Mutational analysis of a nanobody designed against a LytTr domain protein

The target is a LytTr DNA-binding domain-containing protein from Paenibacillus.

Target sequence: MNAAERERNVYEEFDVVRDILYFRVGAHHLVSFHGRNYNIKRRMSADQIRKLTADAHFFKVSSDCYVNLGKVDAIRDGIVVFRVPGADGKQIVISRRKRNQLQTLLQNRNQGTAS

Starting nanobody (VHH), numbered sequentially along the chain: DVQLVESGGGLVQAGGSLRLSCAASGFTSDLLIMYWGRQAPGKGREWVSGIDLDDGYTAYASSVKGRFTISRDNAKNTLYLQMNNLKPEDTALYYCVKANGWSSNGPFPRNIKAYWGQGTQVTVSS

This is the structural model for those sequences.
């Protein structure tokens, strides 16, 4: 039995806004998506990356990292903390300047006008 | 044409160590994730550990964290799993997977493309 007979292609589109906690844009058009309990790495076109990084549901916390505003639980001691059911919570370090910007966006979300 | 061949399994006493290898061959330029899974008799498949070959990100199941170490040798296109302090509950068929992602717990996203090896048996006696 060879590897080709054991190939298992399970295809269903994941919904980036609904499912992804954060993503990172790497070199060579590679994007790493980090979900509640999974990681997916995809090569994407420049146009797809442009649309992804411009999506208002995501906030750029560093040169390559974008967090899902709807999934952020809190910011504690310079760390973005996600609320992930049944998980240990994923954390992203954020600078003081970016922290202030993110805090404002979270306040708008909590007022029911930004989410 | 993708082939994954696992080796390094065997019988070991509890507390012992084994090092598994997975030799990968074939064209997989868009599959930059590898992981180890295992299946014990009468149980479902369990994800053990994964590595992103592009950026080096690694992750471990809680049941093996601190005891198992995933690594790779890019020159030999080979994935390793160093297993220390083995326990009888680690007994399983261990298989490697090359894919564009993994799921560590719960439902598997359907958009993950994967190639699977046939596995190598690890048996841990008390």
């Amino acid at each position: 039995m060879n590897a080709a007979e054991r190939e298992r292609n399970v295809y269903e589109e994941f919904d980036v806004v609904r499912d992804i906690l954060y993503f990172r844009v790497g070199a060579h058009h590679l994007v790493s998506f980090h979900g509640r309990n999974y990681n997916i790495k995809r090569r994407m076109s420049a146009d797809q990356i442009r649309k992804l990084t411009a999506d208002a549901h995501f906030f750029k916390v560093s040169s390559d990292c974008y967090v899902n505003l709807g999934k952020v639980d809190a910011i504690r001691d310079g760390i973005v903390v996600f609320r992930v059911p049944g998980a240990d919570g994923k954390q992203i370090v954020i600078s003081r300047r970016k922290r202030n910007q993110l805090q404002t966006l979270l306040q708008n979300r909590n007022q029911g006008t930004a989410s | 044409d993708v082939q994954l061949v696992e080796s390094g399994g065997g019988l070991v006493q509890a507390g012992g160590s084994l090092r598994l290898s997975c030799a990968a061959s074939g064209f997989t330029s868009d599959l930059l994730i590898m992981y180890w899974g295992r299946q014990a008799p009468g149980k479902g498949r369990e994800w053990v550990s994964g590595i992103d070959l592009d950026d080096g990100y690694t992750a471990y199941a809680s049941s093996v964290k601190g005891r198992f170490t995933i690594s790779r040798d890019n020159a030999k296109n080979t994935l390793y799993l160093q297993m220390n302090n083995l326990k009888p509950e680690d007994t399983a068929l261990y298989y490697c997977v090359k894919a564009n992602g993994w799921s560590s717990n719960g439902p598997f996203p359907r958009n993950i493309k994967a190639y699977w090896g046939q596995g190598t048996q690890v048996t841990v006696s008390s």

All structures and effects on binding described here are computed predictions, not measurements.

Round 1. The P109A variant's predicted affinity rises above that of the starting design. In the binder's CDR3, Pro109 rests against target Tyr38 and Ile40, whereas alanine finds no stable partner. The binder repositions, bringing its Ser103 against target Tyr38 and losing a backbone hydrogen bond to target Glu12. Removing the rigid proline may let the loop settle more favorably. This variant becomes the current lead.

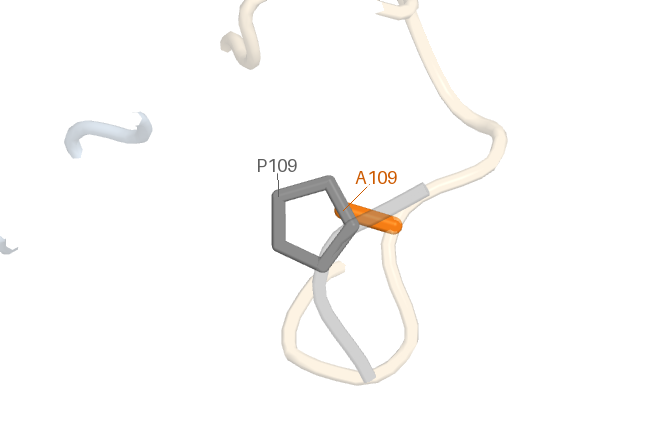
P109A, with the earlier binder superposed on the new pose and the old side chain gray, the new one orange and target residues blue (none is near enough to appear here). Throughout, dashed lines are the polar contacts of just the one model drawn; the text counts only contacts that most of the models share.

Round 2. The S103V variant is predicted to bind the target less tightly than the current lead. Ser103 of CDR3 lies against target Tyr38, but the branched valine only grazes that ring and the neighboring Asn37. The pose shifts and other CDR3 residues gain contacts with target Glu12 and Tyr38, so the contacts do not clearly explain the decline. The mutation is set aside.

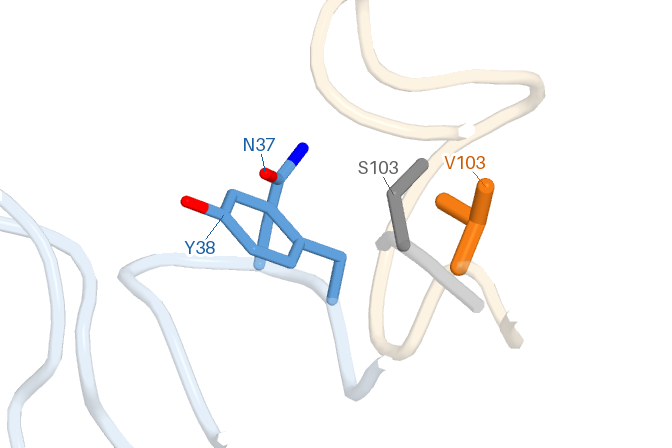
S103V beside target Asn37 and Tyr38.

Round 3. As a result of D52Y, Y57I, N100L and W102F, computed affinity decreases sharply. In the current lead, Asp52 of CDR2 forms a salt bridge with target Lys41, while Asn100 and Trp102 of CDR3 pair with the backbone of target Lys41 and Asn39. The variant cannot be placed reliably and is dropped. Loss of the charge pair is one plausible cause, but the four effects are inseparable.

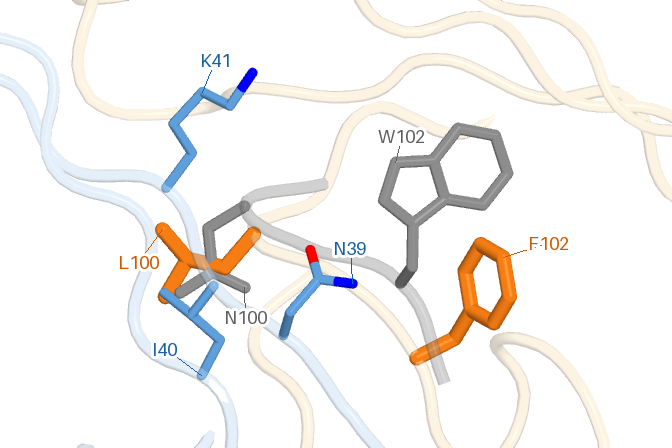
W102F and N100L, overlaid on the earlier pose, with target Asn39, Ile40 and Lys41.

Round 4. The verdict on S103V with S104I is improved predicted binding. In CDR3, Ile104 retains the serine's backbone pairing with target Asn37 and adds packing against target Asn37, Ala87 and Asp88. As the pose adjusts, binder Ile33 and Asp52 settle against target Lys41, although binder Asp55 loses its salt bridge to that lysine. Since S103V alone is unfavorable, the gain appears to depend on the larger, hydrophobic Ile104. Both mutations enter the current lead.

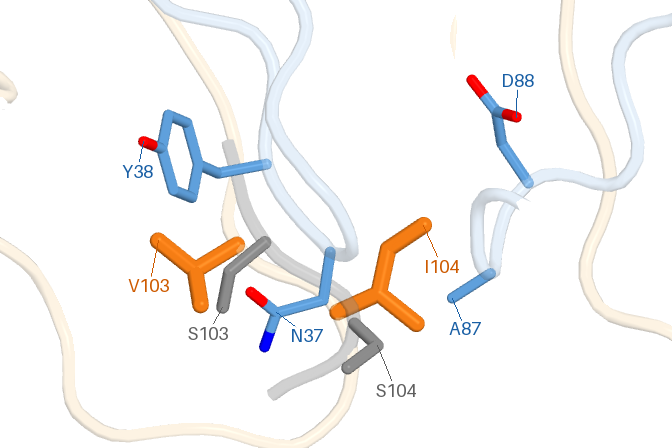
S104I and S103V with target Asn37, Tyr38, Ala87 and Asp88.

Round 5. The modelled affinity conferred by Y57F trails that of the current lead. Either ring at this CDR2 position lies against target His34 and Lys90, but only tyrosine forms hydrogen bonds to target Tyr22 and Asp88. With no other contact changing, the missing hydroxyl probably accounts for the loss in this pose. Tyr57 is retained.

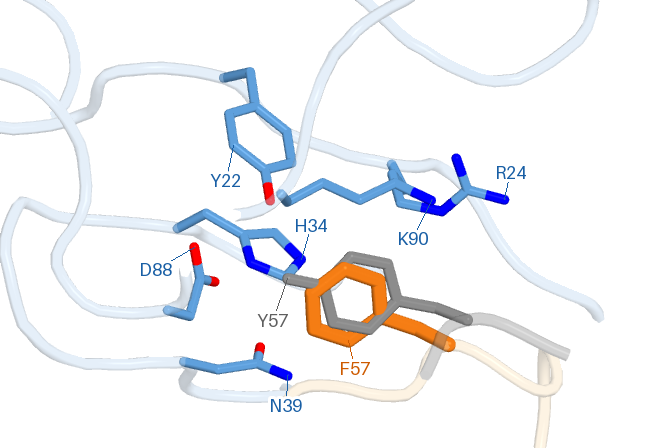
Y57F among target Tyr22, His34, Asp88 and Lys90.

Round 6. The binder bearing G101E and G106S is expected to stick to the target far worse than the current lead. Both CDR3 glycines make only glancing contact, Gly101 with target Asn39 and Ile40 and Gly106 with target Asn37. No dependable pose emerges for the variant. The loop may need glycine's small size or backbone freedom at one or both sites, and both are kept.

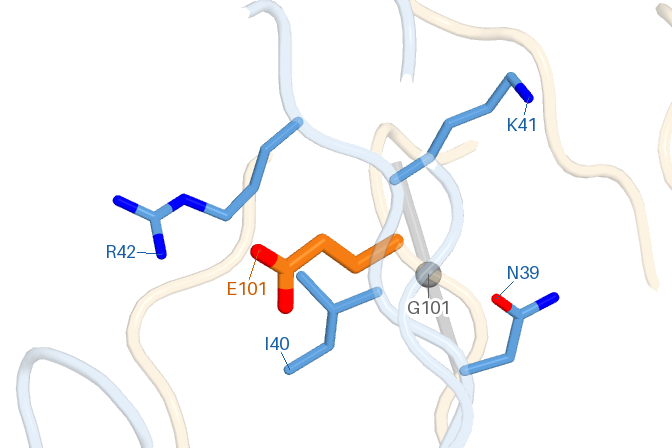
G101E, overlaid on the earlier pose, beside target Asn39, Ile40, Lys41 and Arg42.

Round 7. With Y57I, N100E, V103G and R110D, the variant's predicted affinity sinks far below that of the current lead. The mutations remove the Tyr57 ring and hydroxyl from CDR2 and add acidic groups to CDR3, where Asn100 pairs with target Lys41 and Arg110 lies against target Glu12. Round 5 makes the loss of tyrosine a likely contributor, but the new geometry is too uncertain to confirm this. None is adopted.

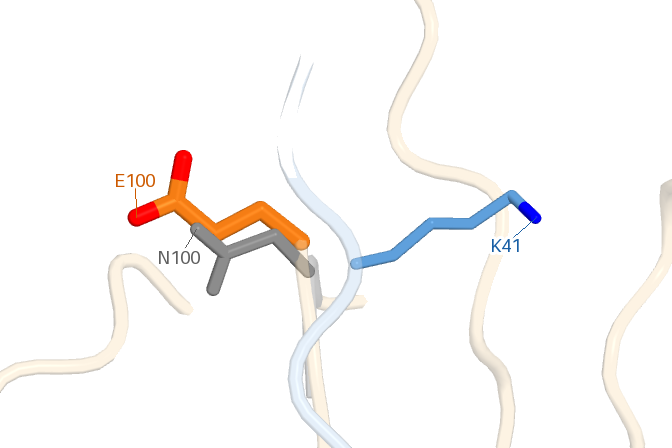
N100E, overlaid on the earlier pose, next to target Lys41.

Round 8. The complex between the target and the variant carrying D30K, D55L, Y57H and R110K is modelled as much less tight than that of the current lead. Beforehand, binder Asp30 brushes target Arg43, and binder Asp55 sits near the like-charged target Asp64. Leucine could relieve the latter repulsion, but Lys30 could create another, and Tyr57 is again replaced. Without a trustworthy pose these remain conjectures, and the variant is discarded.

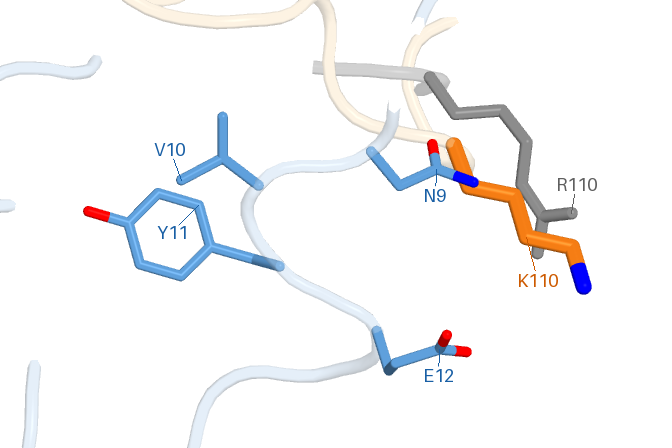
R110K near target Asn9, Val10, Tyr11 and Glu12.

Round 9. As a result of L31I, W102F, N105D and R110D, predicted affinity increases. In CDR3, Phe102 preserves the tryptophan's backbone pairing and packing with target Asn39. Ile31 in CDR1 and the two new CDR3 aspartates make no lasting contact. The pose shifts so that binder Asp55 hydrogen-bonds to target Ser32 and His34 and binder Ile33 reaches target Asn39, while binder Tyr57 gives up its bonds to target Tyr22 and Asp88. This exchange may underlie the gain, though no single mutation can be credited. All four pass into the current lead.

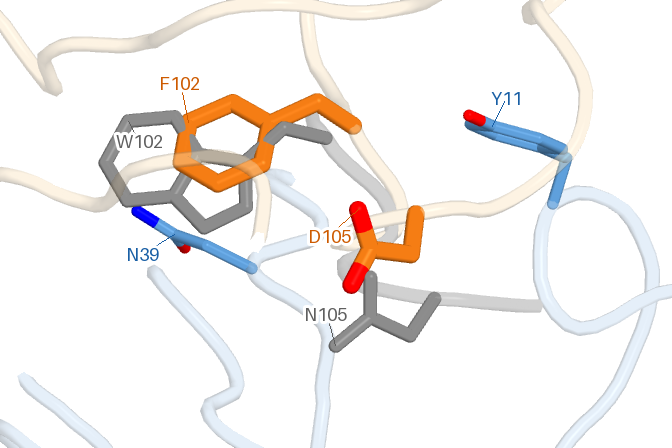
W102F and N105D with target Tyr11 and Asn39.

Round 10. The verdict on I33L is reduced binding in the prediction. Both isomers at this CDR1 position contact target Asn39 and Lys41. With leucine, however, binder Asp55 loses its hydrogen bonds to target Ser32 and His34, and new contacts with target Lys90, Asn37 and Arg8 apparently fail to compensate. The branching of isoleucine may help position the neighboring CDR2, and Ile33 stays.

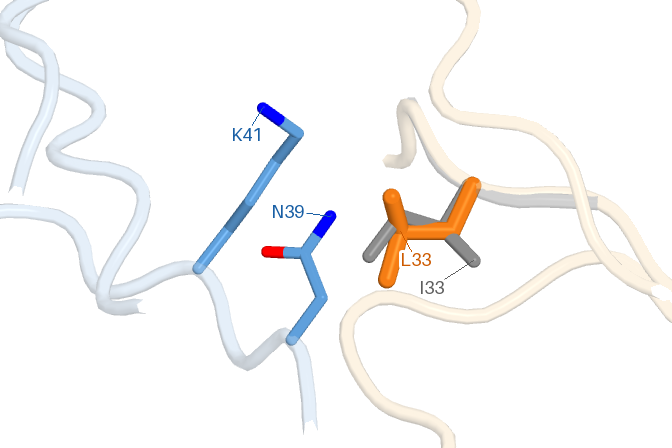
I33L against target Asn39 and Lys41.

Round 11. The computed affinity conferred by L32R, F102L, P107I and F108Y falls far short of the current lead's. Leu32 of CDR1 normally nestles against target Leu30 and Lys41, where an arginine could meet both a nonpolar surface and a like charge. CDR3 also loses the ring beside target Asn39 and the proline whose backbone bonds to target Tyr11. The binding mode is unresolved, so the cause remains open, and the set is rejected.

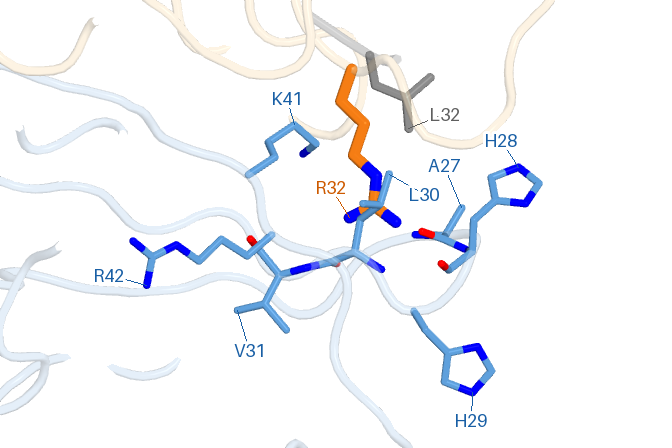
L32R, overlaid on the earlier pose, near target His28, Leu30, Lys41 and Arg42.

Round 12. The binder bearing D55N and N100G is predicted to hold the target much more weakly than the current lead. Asp55 of CDR2 bonds to target Ser32 and His34, and Asn100 of CDR3 both pairs with and leans on target Lys41. A neutral amide may accept hydrogen bonds less well, and glycine may loosen the paired backbone, but there is no credible pose to distinguish these explanations. Neither mutation is kept.

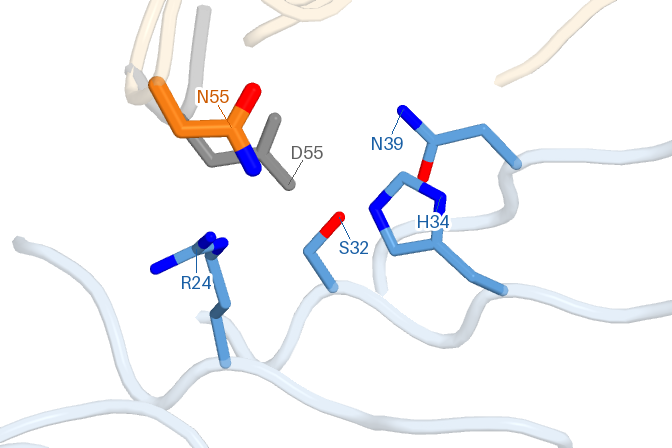
D55N, overlaid on the earlier pose, with target Arg24, Ser32, His34 and Asn39.

Round 13. The D52W variant's expected affinity drops far below that of the current lead. Asp52 in CDR2 forms a hydrogen bond with target Ser32 and a closely packed salt bridge with target Lys41. Tryptophan removes the charge and adds considerable bulk, and the variant has no well-defined placement. This isolated substitution suggests that the site needs a small acidic residue, and Asp52 remains.

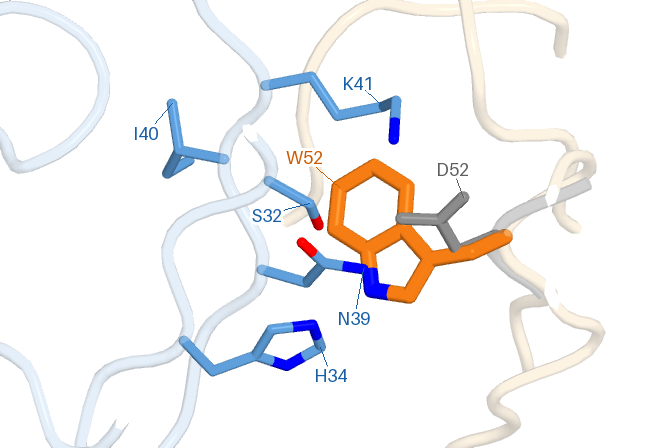
D52W, overlaid on the earlier pose, among target Ser32, His34, Asn39 and Lys41.

Round 14. The D30E variant is computed to form a looser complex with the target than the current lead does. Glutamate preserves the salt bridge from CDR1 to target Arg43, but nearby binder Leu32 loses contact with target Leu30. The extra methylene may displace the loop, so that the charge pair survives at the expense of hydrophobic packing. The mutation is not carried forward.

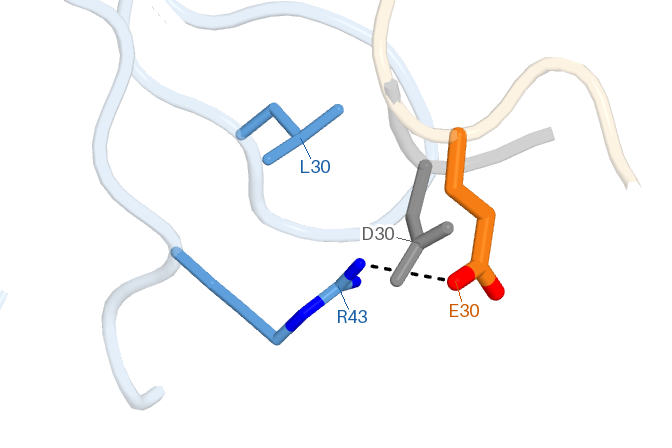
D30E with target Leu30 and Arg43.

Round 15. As a result of D52V, D54S, G101K and I104F, modelled affinity decreases steeply. CDR2 loses both carboxylates that pair with target Lys41, while CDR3 acquires a long cationic chain in place of glycine and a ring where Ile104 meets target Asn37. The variant's orientation is uncertain. The lost salt bridges would be consistent with rounds 3 and 13, although crowding in CDR3 could also contribute. The current lead stands.

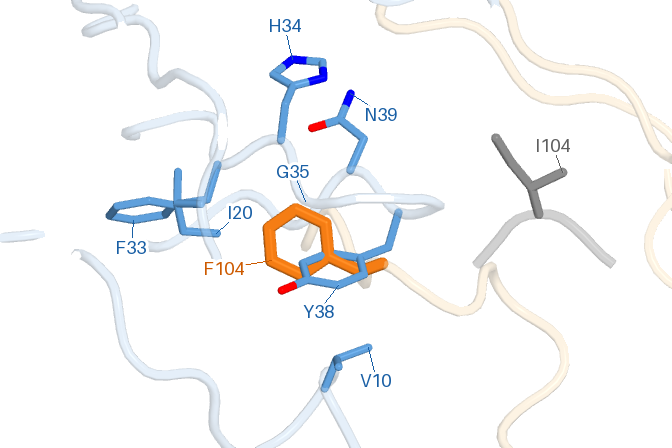
I104F, overlaid on the earlier pose, near target Val10, Phe33, Tyr38 and Asn39.

Round 16. The verdict on D30Y with I104L is greatly reduced predicted binding. In CDR1, Tyr30 trades the salt bridge with target Arg43 for contact with target Leu30, which binder Leu32 no longer touches. In CDR3, Leu104 maintains the interactions with target Asn37. Hydrogen bonds from binder Asp55 to target Ser32 and from binder Pro107 to target Tyr11 also disappear. The contacts cast more suspicion on D30Y, but neither mutation is tested alone, and both are dropped.

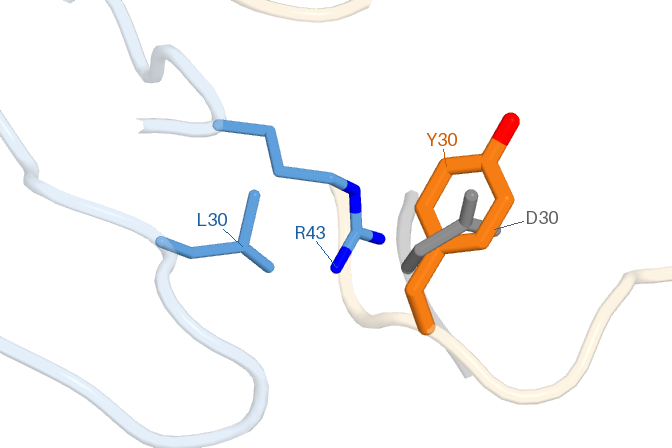
D30Y beside target Leu30 and Arg43.

Round 17. The affinity conferred by I33L and D54G is predicted to trail that of the current lead. Leu33 in CDR1 still contacts target Asn39 and Lys41, but Gly54 in CDR2 forfeits a salt bridge to that lysine. As in round 10, binder Asp55 loses its bonds to target Ser32 and His34. A new salt bridge between binder Asp110 and target Arg8 seems insufficient to offset these losses, and the pair is not adopted.

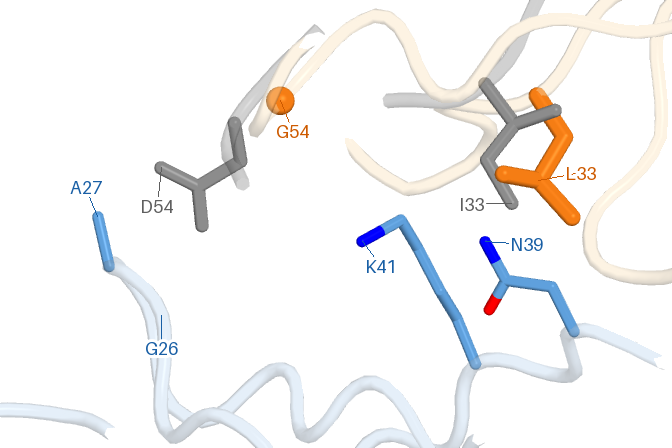
I33L and D54G with target Gly26, Ala27, Asn39 and Lys41.

The best design overall is that of round 9, which carries L31I, W102F, S103V, S104I, N105D, P109A and R110D. Its interface is modelled with confidence, and its predicted binding is far better than that of the starting nanobody.

Final sequence: DVQLVESGGGLVQAGGSLRLSCAASGFTSDILIMYWGRQAPGKGREWVSGIDLDDGYTAYASSVKGRFTISRDNAKNTLYLQMNNLKPEDTALYYCVKANGFVIDGPFADNIKAYWGQGTQVTVSS

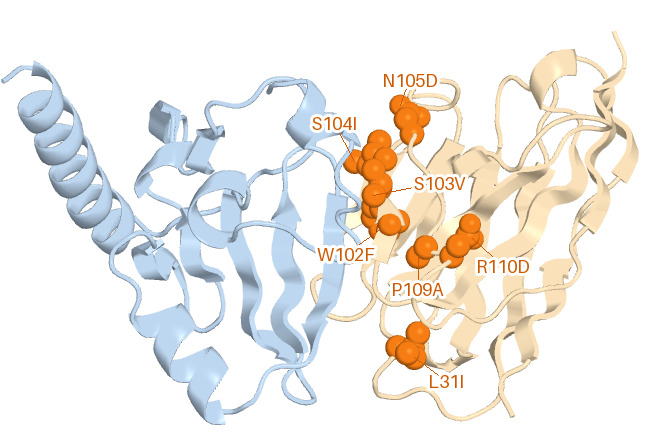
The final complex, with the target pale blue, the binder pale orange and side chains that differ from the start shown as orange spheres.

Against this target, the predictions favor short acidic side chains facing the basic and polar residues of its strands. Binder Asp52 and Asp54 pair with target Lys41, binder Asp30 with target Arg43, and binder Asp55 with target Ser32 and His34. Nonpolar and aromatic packing surrounds these interactions: Leu32 and Ile33 of CDR1 cover target Leu30, Asn39 and Lys41, while Tyr57 of CDR2 lies against target His34, Asn39 and Lys90.

In CDR3, the favored arrangement is backbone pairing of Asn100, Phe102 and Ile104 with target Lys41, Asn39 and Asn37, respectively. It goes with glycine at binder position 101, an aromatic ring at 102 and an aliphatic chain at 104. Alanine is preferred to proline at binder position 109, and in the final pose it joins Val103 and Ile112 around target Tyr11.

The predictions disfavor a bulky, uncharged residue at binder position 52, and every variant that replaces one of the four interface aspartates or Tyr57 fares worse. Charged replacements for binder Leu32 or Gly101 also look risky, although they occur only alongside other mutations. Even the conservative D30E, I33L and Y57F lower predicted affinity, which suggests that side-chain length, branching and individual polar groups matter here as well as chemical class.